# An antibody Fv against a DUF3850 domain, mutation by mutation

We began with an antibody Fv seated across the strands, loops and helix of a DUF3850 domain-containing protein from Bacteria candidate phyla. Every structure and outcome you will meet was computed, and nothing was measured in an assay.

Target sequence: MEIKKKCWPEFFEKFCSGERTLELRLADFDLKTGDTLVFEEYDPATKQYTGRSASFRCNKVEPSAQDPLRFYSAEDVRKHGFWLIELEKE

Starting design: VH: QVQLQQSGPELVRPGVSVKISCKGSGYDFTKHDMHWVKQSHAKSLEWIGVFDPREDKTNYNQKFKGRATMTVDKSSSTAYMELARLTSEDSAIYYCARDNGKYDFLDKLAYWGQGTSVTVSS VL: DIVLTQSPASLAVSLGQRATISCRASESLRLLSLNFLNWFQQKPGQPPKLLISAGSNLQSGVPARFIGSGSGTDFSLNIHPVEEDDTAMYFCQQVLSSPITFGGGTKLEIK

Predicted structure:
């Protein structure tokens, strides 16, 4: 299954270079090991997509009830939890 | 080279506020979270909170919520932390700290400012 | 809040020997294959310095004689061989759950 998600430019670069291989996302969507994440680069300063995208295979997906990023409401965390995802560029 | 330069020592009376600055250099200030940490005389470390300059979001340790205010001036690459209604228990060294940049959810507090000593005396 | 309990509170170790510092978490810090536990060194008059992230990942410029191990709730920092420069306070830190919390610290002295 192919799932599209926004990715900030600095993390997009790190995923493409292989420097970053782990991602944490609010689990408000279905995801499983073997799915493909398509990152679409999105600049939060301009609120625009840059036009770049890249595909990553989800080699491992695990649910978490914790929010290490610390910016989601307790309700959203309780309702959805998080996906912790190991990615490999396709 | 990443550097975090904090403002100088503060000697203040109880009941006033203090505002500490932390100027970041050697990196893109708007692409990294800024944390604030208190270290009391007993050497204990307490996390105050984090500011995300990308979306201007904050998260405060509940212990400090309502007294601590974190802000940022992006044009000067400077973070601020203001602590209100000071008591003698607020006498401590206050640090700013930045993530490593590889994993924002793991490698927190990788670069530290030199610390700002705050002394609250009657 | 996740409580981190360090032991011992202090220890004195001879040059060239092994120092072992323990950190126990009130809740598991493991998610997937990752442990959300870091180790810091703080020398007198200096800010803390990140030594080890994710339980065992050595930071750039940190000597290989610093070894982090453990998983879940039980972690240790081993220093072998101990050198005079290792005299410092050592703290564990969890980054799994808000608020970020630290252990109470362990003072290492070289006797």
């Amino acid at each position: 299954m192919e799932i599209k998600k926004k990715c900030w430019p600095e993390f997009f670069e790190k995923f493409c270079s292989g420097e970053r291989t782990l991602e944490l996302r609010l689990a408000d969507f279905d995801l499983k090991t073997g799915d493909t994440l398509v990152f679409e680069e999105y600049d939060p300063a301009t609120k625009q997509y840059t036009g770049r995208s890249a595909s990553f295979r989800c080699n491992k997906v695990e649910p978490s009830a914790q929010d290490p990023l610390r910016f989601y409401s307790a309700e959203d965390v309780r309702k959805h939890g998080f996906w912790l995802i190991e990615l490999e560029k396709e | 080279q990443v550097q975090l330069q904090q403002s100088g020592p503060e000697l203040v009376r109880p009941g006033v506020s203090v505002k500490i600055s932390c100027k970041g250099s050697g990196y893109d200030f708007t692409k990294h979270d800024m944390h604030w940490v208190k270290q009391s005389h007993a050497k204990s470390l307490e996390w105050i909170g984090v500011f995300d300059p990308r979306e201007d979001k904050t998260n405060y340790n509940q212990k400090f919520k309502g007294r601590a205010t974190m802000t940022v001036d992006k044009s000067s690459s400077t973070a601020y932390m203001e602590l209100a209604r000071l008591t003698s228990e607020d006498s401590a060294i206050y640090y700013c700290a930045r993530d490593n940049g590889k994993y924002d959810f793991l490698d927190k507090l990788a670069y530290w400012g030199q610390g700002t000593s705050v002394t609250v005396s009657s | 809040d996740i409580v981190l309990t360090q032991s011992p509170a202090s220890l004195a170790v001879s040059l060239g020997q092994r120092a072992t510092i323990s950190c126990r978490a009130s809740e598991s810090l493991r998610l997937l294959s990752l442990n959300f536990l870091n180790w810091f060194q703080q020398k007198p008059g200096q800010p803390p310095k990140l030594l080890i992230s994710a339980g065992s990942n050595l930071q750039s410029g940190v000597p290989a004689r610093f070894i982090g191990s453990g998983s879940g709730t039980d972690f240790s920092l081993n220093i072998h061989p101990v050198e005079e420069d290792d005299t410092a306070m050592y703290f564990c830190q969890q980054v799994l759950s808000s608020p970020i919390t630290f252990g109470g610290g362990t003072k290492l002295e070289i006797k």

H: and L: mark the antibody's heavy and light chains, each numbered sequentially; residues without a prefix are the target's.

CDR-H3 lay against Arg20, Thr21 and Leu22. CDR-H2 surrounded Phe71 and reached Trp8 and Glu10. CDR-L1 rested leucines on the strands around Glu62 and Leu84, while CDR-L3 met Gln66 and Arg70. Each round tested a mutation of the incumbent, the best design so far.

## Round 1: H:Tyr103Ser

Introducing H:Tyr103Ser sharply decreased predicted affinity. This CDR-H3 tyrosine had packed against Arg20 and Leu22 and hydrogen-bonded to Thr21. With serine, the antibody could not be placed reliably, suggesting that a hydroxyl was no substitute for the ring.

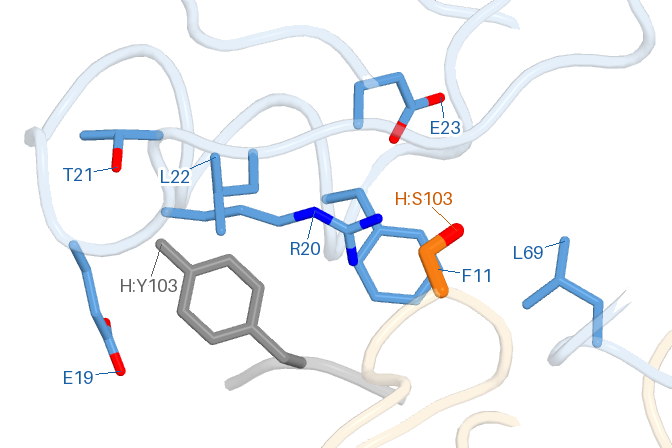
H:Tyr103Ser overlaid on the earlier pose near Arg20, Thr21 and Leu22, with the old side chain gray, the new one orange and target residues blue. Here and below, any dashes link polar atoms that lie close in one sampled model; the discussion ignores those that don't recur across predictions.

## Round 2: L:Leu31Tyr

We can annotate L:Leu31Tyr as strongly affinity-reducing in the prediction. The CDR-L1 leucine had nestled against Glu62, Ser64 and Leu84. The variant had no dependable pose; perhaps the longer, rigid ring did not fit there.

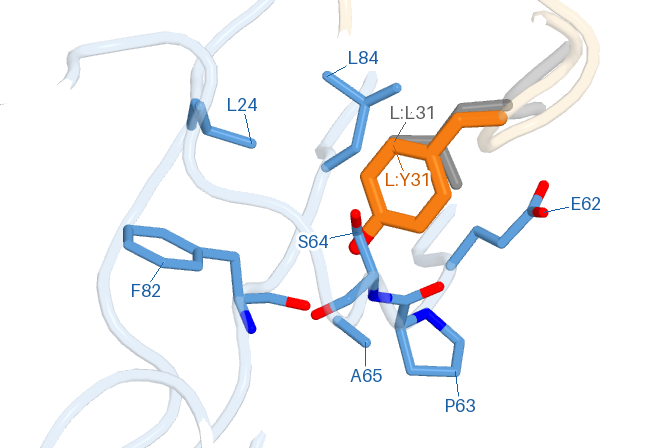
L:Leu31Tyr overlaid on the earlier pose near Glu62, Ser64 and Leu84.

## Round 3: L:Val95Lys

Seemingly, the L:Val95Lys variant's predicted affinity was far lower than the incumbent's. This CDR-L3 valine had hydrogen-bonded to Arg70 through its backbone. Lysine left the binding geometry uncertain, plausibly because it brought positive charge near that arginine.

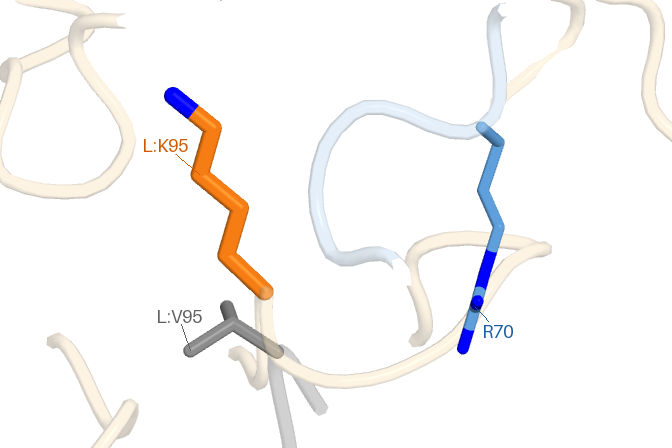
L:Val95Lys with the target's Arg70.

## Round 4: H:Lys108Val

In terms of predicted binding, H:Lys108Val was an improvement, and it became the incumbent. The CDR-H3 lysine had hydrogen-bonded to the backbone of Pro68, but sat close to the likewise positive Arg70. Valine only grazed Arg70. Nearby, H:Lys102 traded packing on Glu19 for a backbone hydrogen bond to Arg20. Relieving the repulsion probably outweighed the lost bond to Pro68.

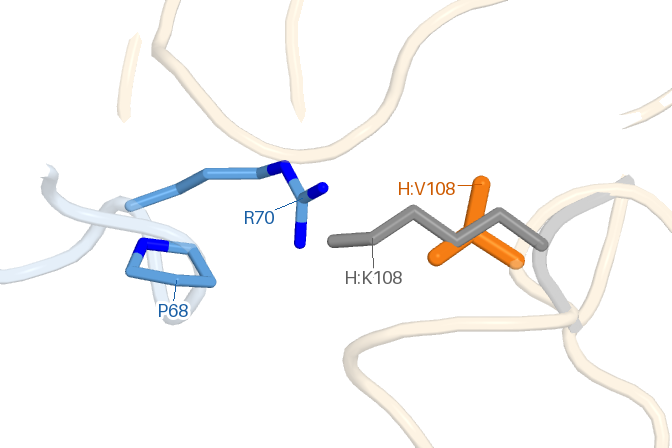
H:Lys108Val with Pro68 and Arg70.

## Round 5: H:Glu55Asn

For H:Glu55Asn, the computed call was much worse. The CDR-H2 glutamate had leaned on Trp8, which the shorter asparagine scarcely reached, and L:Glu27 lost a hydrogen bond to Gln66. Reach may have mattered, though the charge changed too.

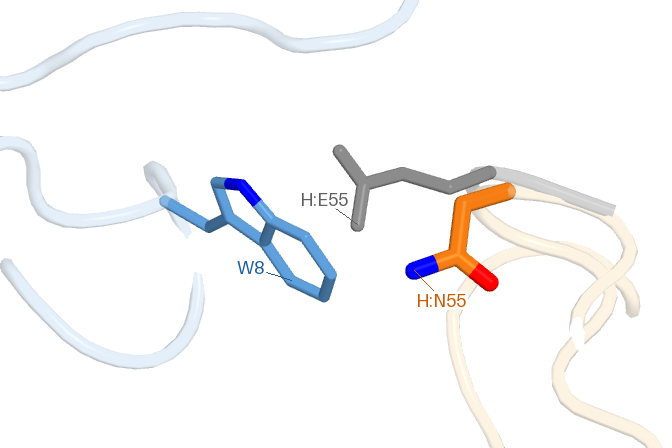
H:Glu55Asn beside Trp8.

## Round 6: H:Phe105Tyr

For the H:Phe105Tyr variant, predicted binding strength shrank greatly. In CDR-H3, phenylalanine had packed among Leu22, Leu24, Pro68, Leu69 and Leu84. Tyrosine hydrogen-bonded to the backbone of Leu22 and kept Pro68 and Leu69, but lost the other packing. Notice that a new hydrogen bond apparently could not pay for disturbing a hydrophobic pocket.

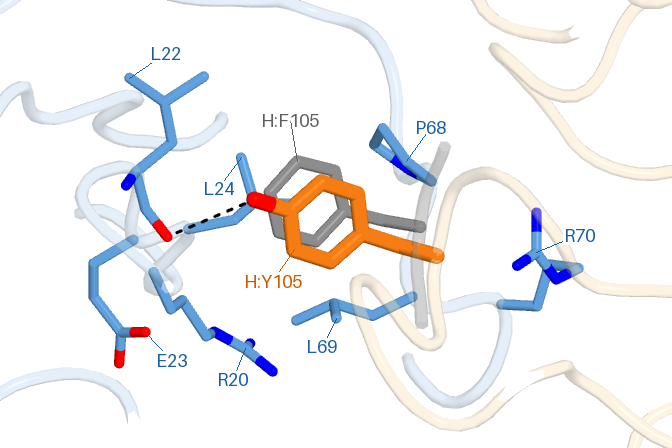
H:Phe105Tyr among Leu22, Leu24, Pro68 and Leu69.

## Round 7: L:Leu31Thr

Introducing L:Leu31Thr decreased predicted affinity. Threonine held Leu84 but let go of Glu62 and Ser64, although neighbouring L:Leu32 picked up Ile85. With both a larger and a smaller replacement losing, leucine seemed well matched to this space.

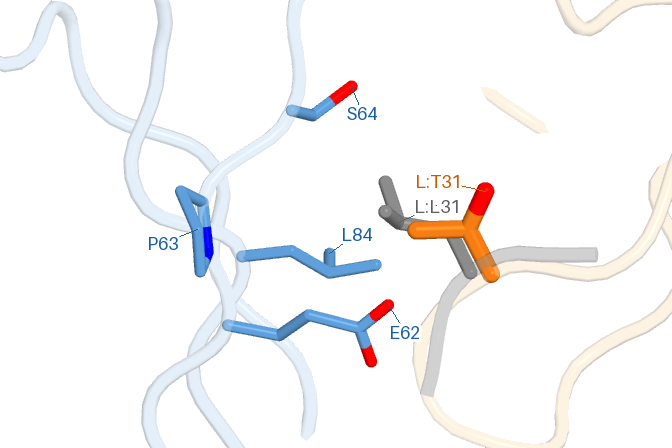
L:Leu31Thr with Glu62, Ser64 and Leu84.

## Round 8: H:Asp52Ala

The prediction marked H:Asp52Ala as strongly affinity-reducing. Aspartate and alanine both touched Phe71 from CDR-H2, and H:Gly101 even gained a backbone hydrogen bond to Lys14. These contacts did not explain the loss.

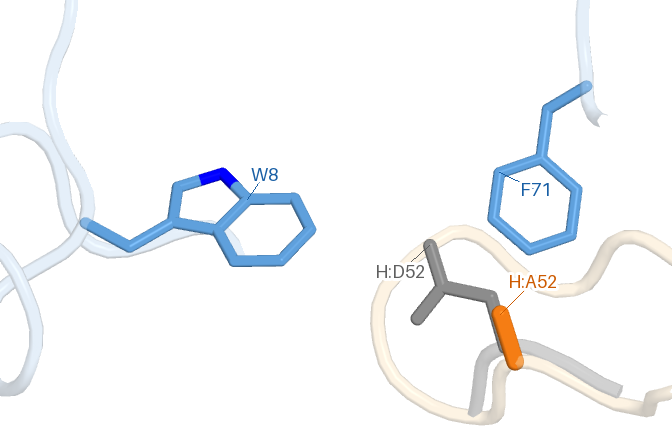
H:Asp52Ala near Trp8 and Phe71.

## Round 9: H:Tyr103Ala

Compared with the incumbent, H:Tyr103Ala appeared to have far lower predicted affinity. Alanine touched Phe11 and Arg20, but gave up tyrosine's packing on Leu22 and its hydrogen bonds to the Thr21 and Leu22 backbone. H:Lys31, H:Lys102 and L:Leu31 also lost contacts. As with serine, a small side chain seemed unable to anchor the loop.

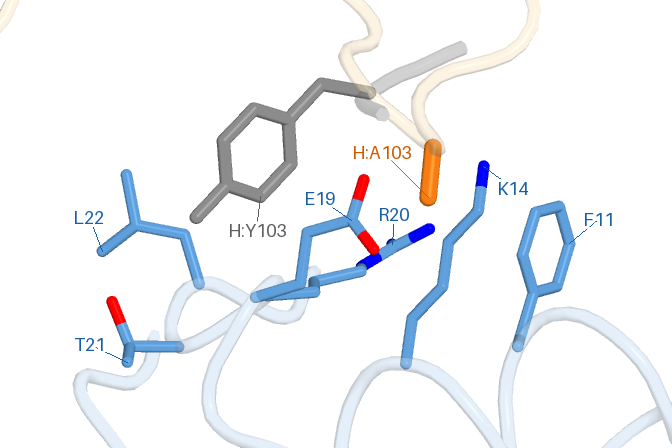
H:Tyr103Ala with Phe11, Arg20, Thr21 and Leu22.

## Round 10: H:Lys31Tyr

In predicted binding, H:Lys31Tyr was a step backward. Both residues packed against Glu10 from CDR-H1, but in the variant L:Leu31 slipped off Glu62. Lysine's positive charge probably suited the acidic Glu10 better than a neutral ring did.

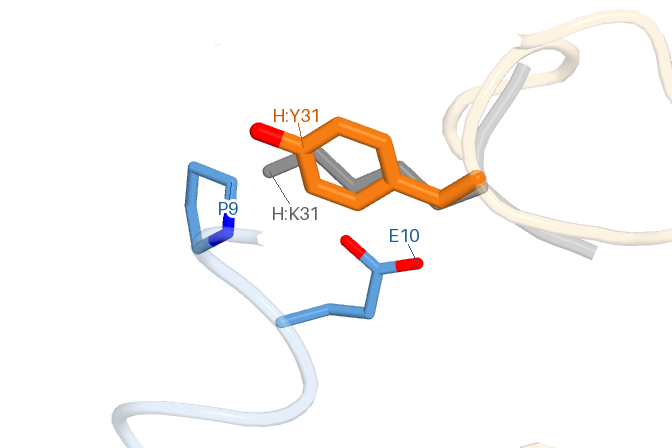
H:Lys31Tyr beside Pro9 and Glu10.

## Round 11: H:Asp52Met

The computed verdict on H:Asp52Met was much worse. Methionine kept aspartate's contact with Phe71 and added Arg70. However, H:Val50 lost Phe71, H:Lys102 lost its bond to Arg20, and H:Asp104 lost Phe11. The longer side chain may have pushed the interface out of position.

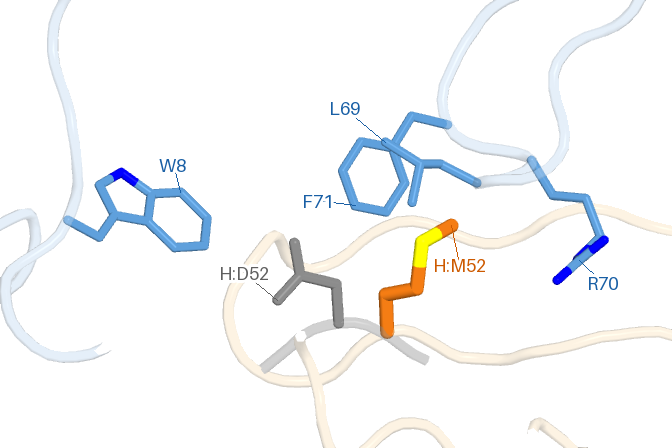
H:Asp52Met with Arg70 and Phe71.

## Round 12: H:Asn59Asp

With H:Asn59Asp, the expected strength of binding fell. This CDR-H2 asparagine had packed on Arg70 and hydrogen-bonded to its backbone. Aspartate touched Arg70 and Phe71 without that bond, presumably because a carboxylate, unlike an amide, has no hydrogen to donate.

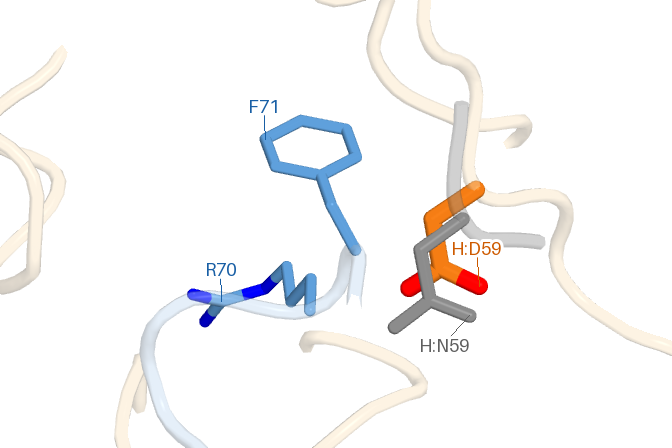
H:Asn59Asp beside Arg70 and Phe71.

## Round 13: H:Lys102Asp

Introducing H:Lys102Asp lowered predicted affinity. This CDR-H3 position exchanged its backbone hydrogen bond to Arg20 for a salt bridge with Lys14, while H:Asp104 gained a backbone hydrogen bond to Arg70. The contacts alone did not explain the loss, though an acid near Glu19 may have been unwelcome.

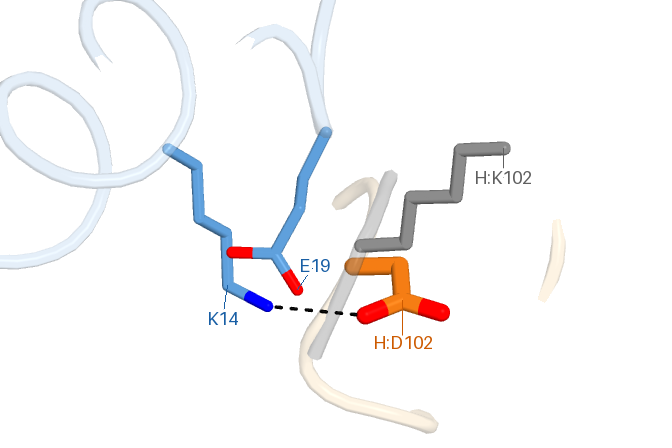
H:Lys102Asp with Lys14 and Glu19.

## Round 14: H:Phe105Ala

H:Phe105Ala was annotated as strongly affinity-reducing in the prediction. Without the ring that had filled the leucine-lined pocket, no trustworthy pose emerged. Taken with the tyrosine result, this suggested that the pocket needed bulk that was entirely nonpolar.

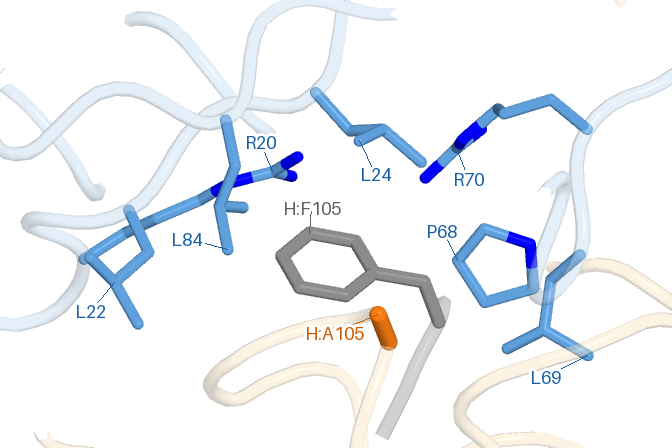
H:Phe105Ala among Leu22, Leu24, Pro68, Leu69 and Leu84.

## Round 15: L:Leu32Arg

The L:Leu32Arg variant's predicted affinity looked far lower than the incumbent's. This CDR-L1 leucine had packed on Lys60, Glu62 and Leu84. Arginine kept the backbone hydrogen bond to Glu62 and added a salt bridge there, but lost Leu84 and put positive charge beside Lys60. Elsewhere, H:Gly101 and H:Asp104 gained polar contacts while H:Asn59 lost its bond to Arg70. Repulsion and lost hydrophobic packing probably outweighed the gains.

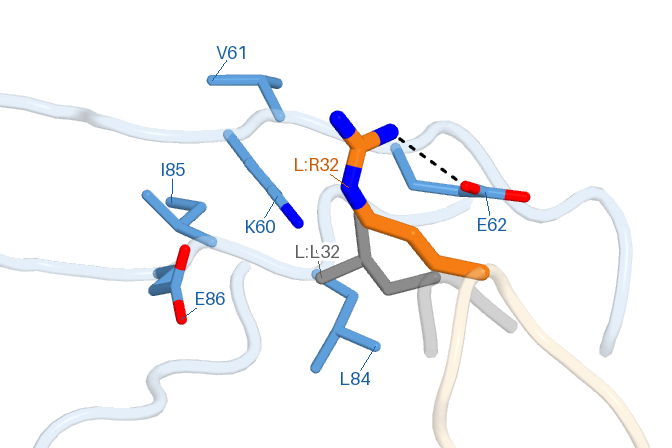
L:Leu32Arg with Lys60, Glu62 and Leu84.

## Round 16: H:Arg54Gly

As for predicted binding, H:Arg54Gly was a large step backward. The CDR-H2 arginine had packed on Trp8 and Pro44 and formed a salt bridge with Glu10. Glycine could offer neither packing nor charge, which may be why the variant found no convincing pose.

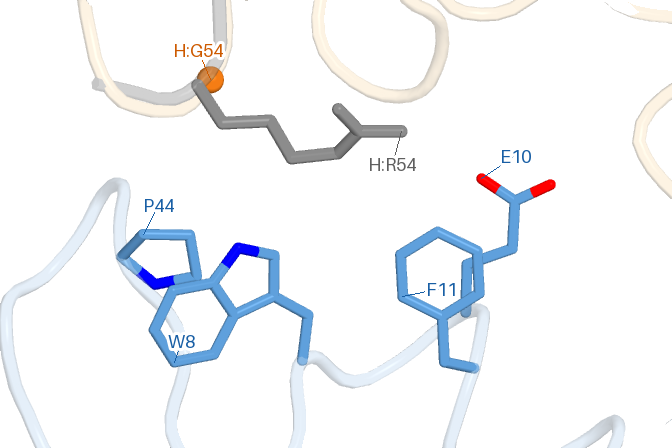
H:Arg54Gly with Trp8, Glu10 and Pro44.

## Round 17: H:Asp52Asn

For H:Asp52Asn, the computed call was better, and it became the incumbent, with H:Lys108Val carried along. Asparagine packed on Phe71 just as aspartate had, and H:Lys102 regained Glu19. Since alanine and methionine both lost, I would infer that this position favored aspartate's size and polarity, but without a charge against the aromatic ring.

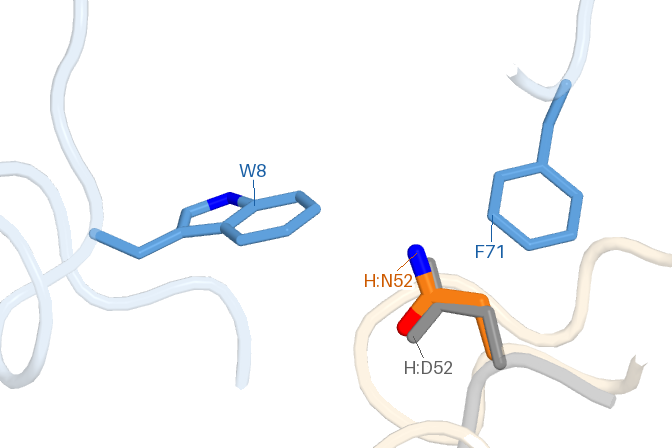
H:Asp52Asn near Trp8 and Phe71.

## Round 18: H:Asn59Lys

For the H:Asn59Lys variant, predicted binding strength dropped steeply. In this incumbent, the asparagine had rested on Phe71; with lysine, the complex could not be modelled with confidence. A long, positive side chain near Arg70 was a plausible cause. Neither charge had improved on the neutral amide.

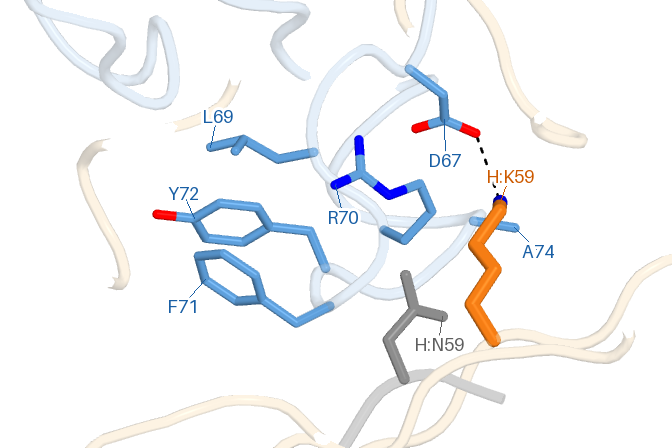
H:Asn59Lys near Arg70 and Phe71.

## The resulting design

The overall best carried H:Lys108Val and H:Asp52Asn. Its predicted binding was far better than the starting design's, and its interface was modelled with confidence. H:Val108 now packed on Leu69, H:Asp104 formed salt bridges with Arg20 and Arg70, and H:Lys31 joined H:Arg54 in pairing with Glu10.

Final design: VH: QVQLQQSGPELVRPGVSVKISCKGSGYDFTKHDMHWVKQSHAKSLEWIGVFNPREDKTNYNQKFKGRATMTVDKSSSTAYMELARLTSEDSAIYYCARDNGKYDFLDVLAYWGQGTSVTVSS VL: DIVLTQSPASLAVSLGQRATISCRASESLRLLSLNFLNWFQQKPGQPPKLLISAGSNLQSGVPARFIGSGSGTDFSLNIHPVEEDDTAMYFCQQVLSSPITFGGGTKLEIK

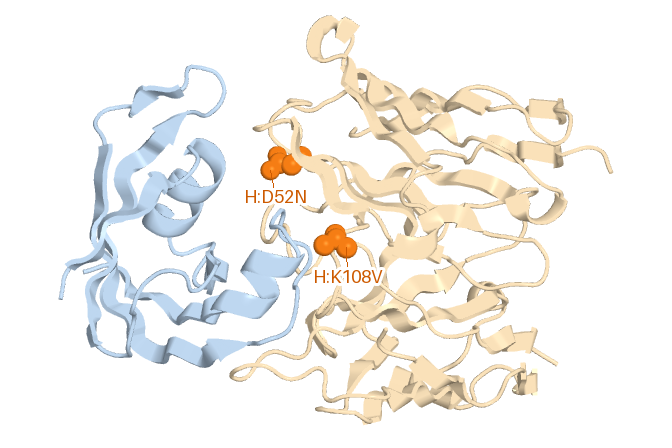
The whole final complex, with the target pale blue, the binder pale orange and the side chains that differ from the start as orange spheres.

## What this target wants

So what did the predictions favor? At the centre, they favored aromatic anchors: H:Tyr103 bonding to the Thr21 and Leu22 backbone, and H:Phe105 against Leu22 and Leu24. On the strands around Leu84, they favored L:Leu31 and L:Leu32. Near Trp8 and Glu10, they favored the positive H:Lys31 and H:Arg54, along with H:Glu55, and beside Glu19 they preferred H:Lys102 to an acid. Around Leu69, Arg70 and Phe71, they favored compact, neutral side chains: H:Asn52, H:Asn59, H:Val108 and L:Val95.

They argued against placing positive charge near Arg70 or Lys60, shrinking the anchors, adding a hydroxyl to the leucine-lined pocket, and resizing H:Asn52 or L:Leu31. A new salt bridge or hydrogen bond was no guarantee of better predicted binding, especially when it came at the cost of hydrophobic packing.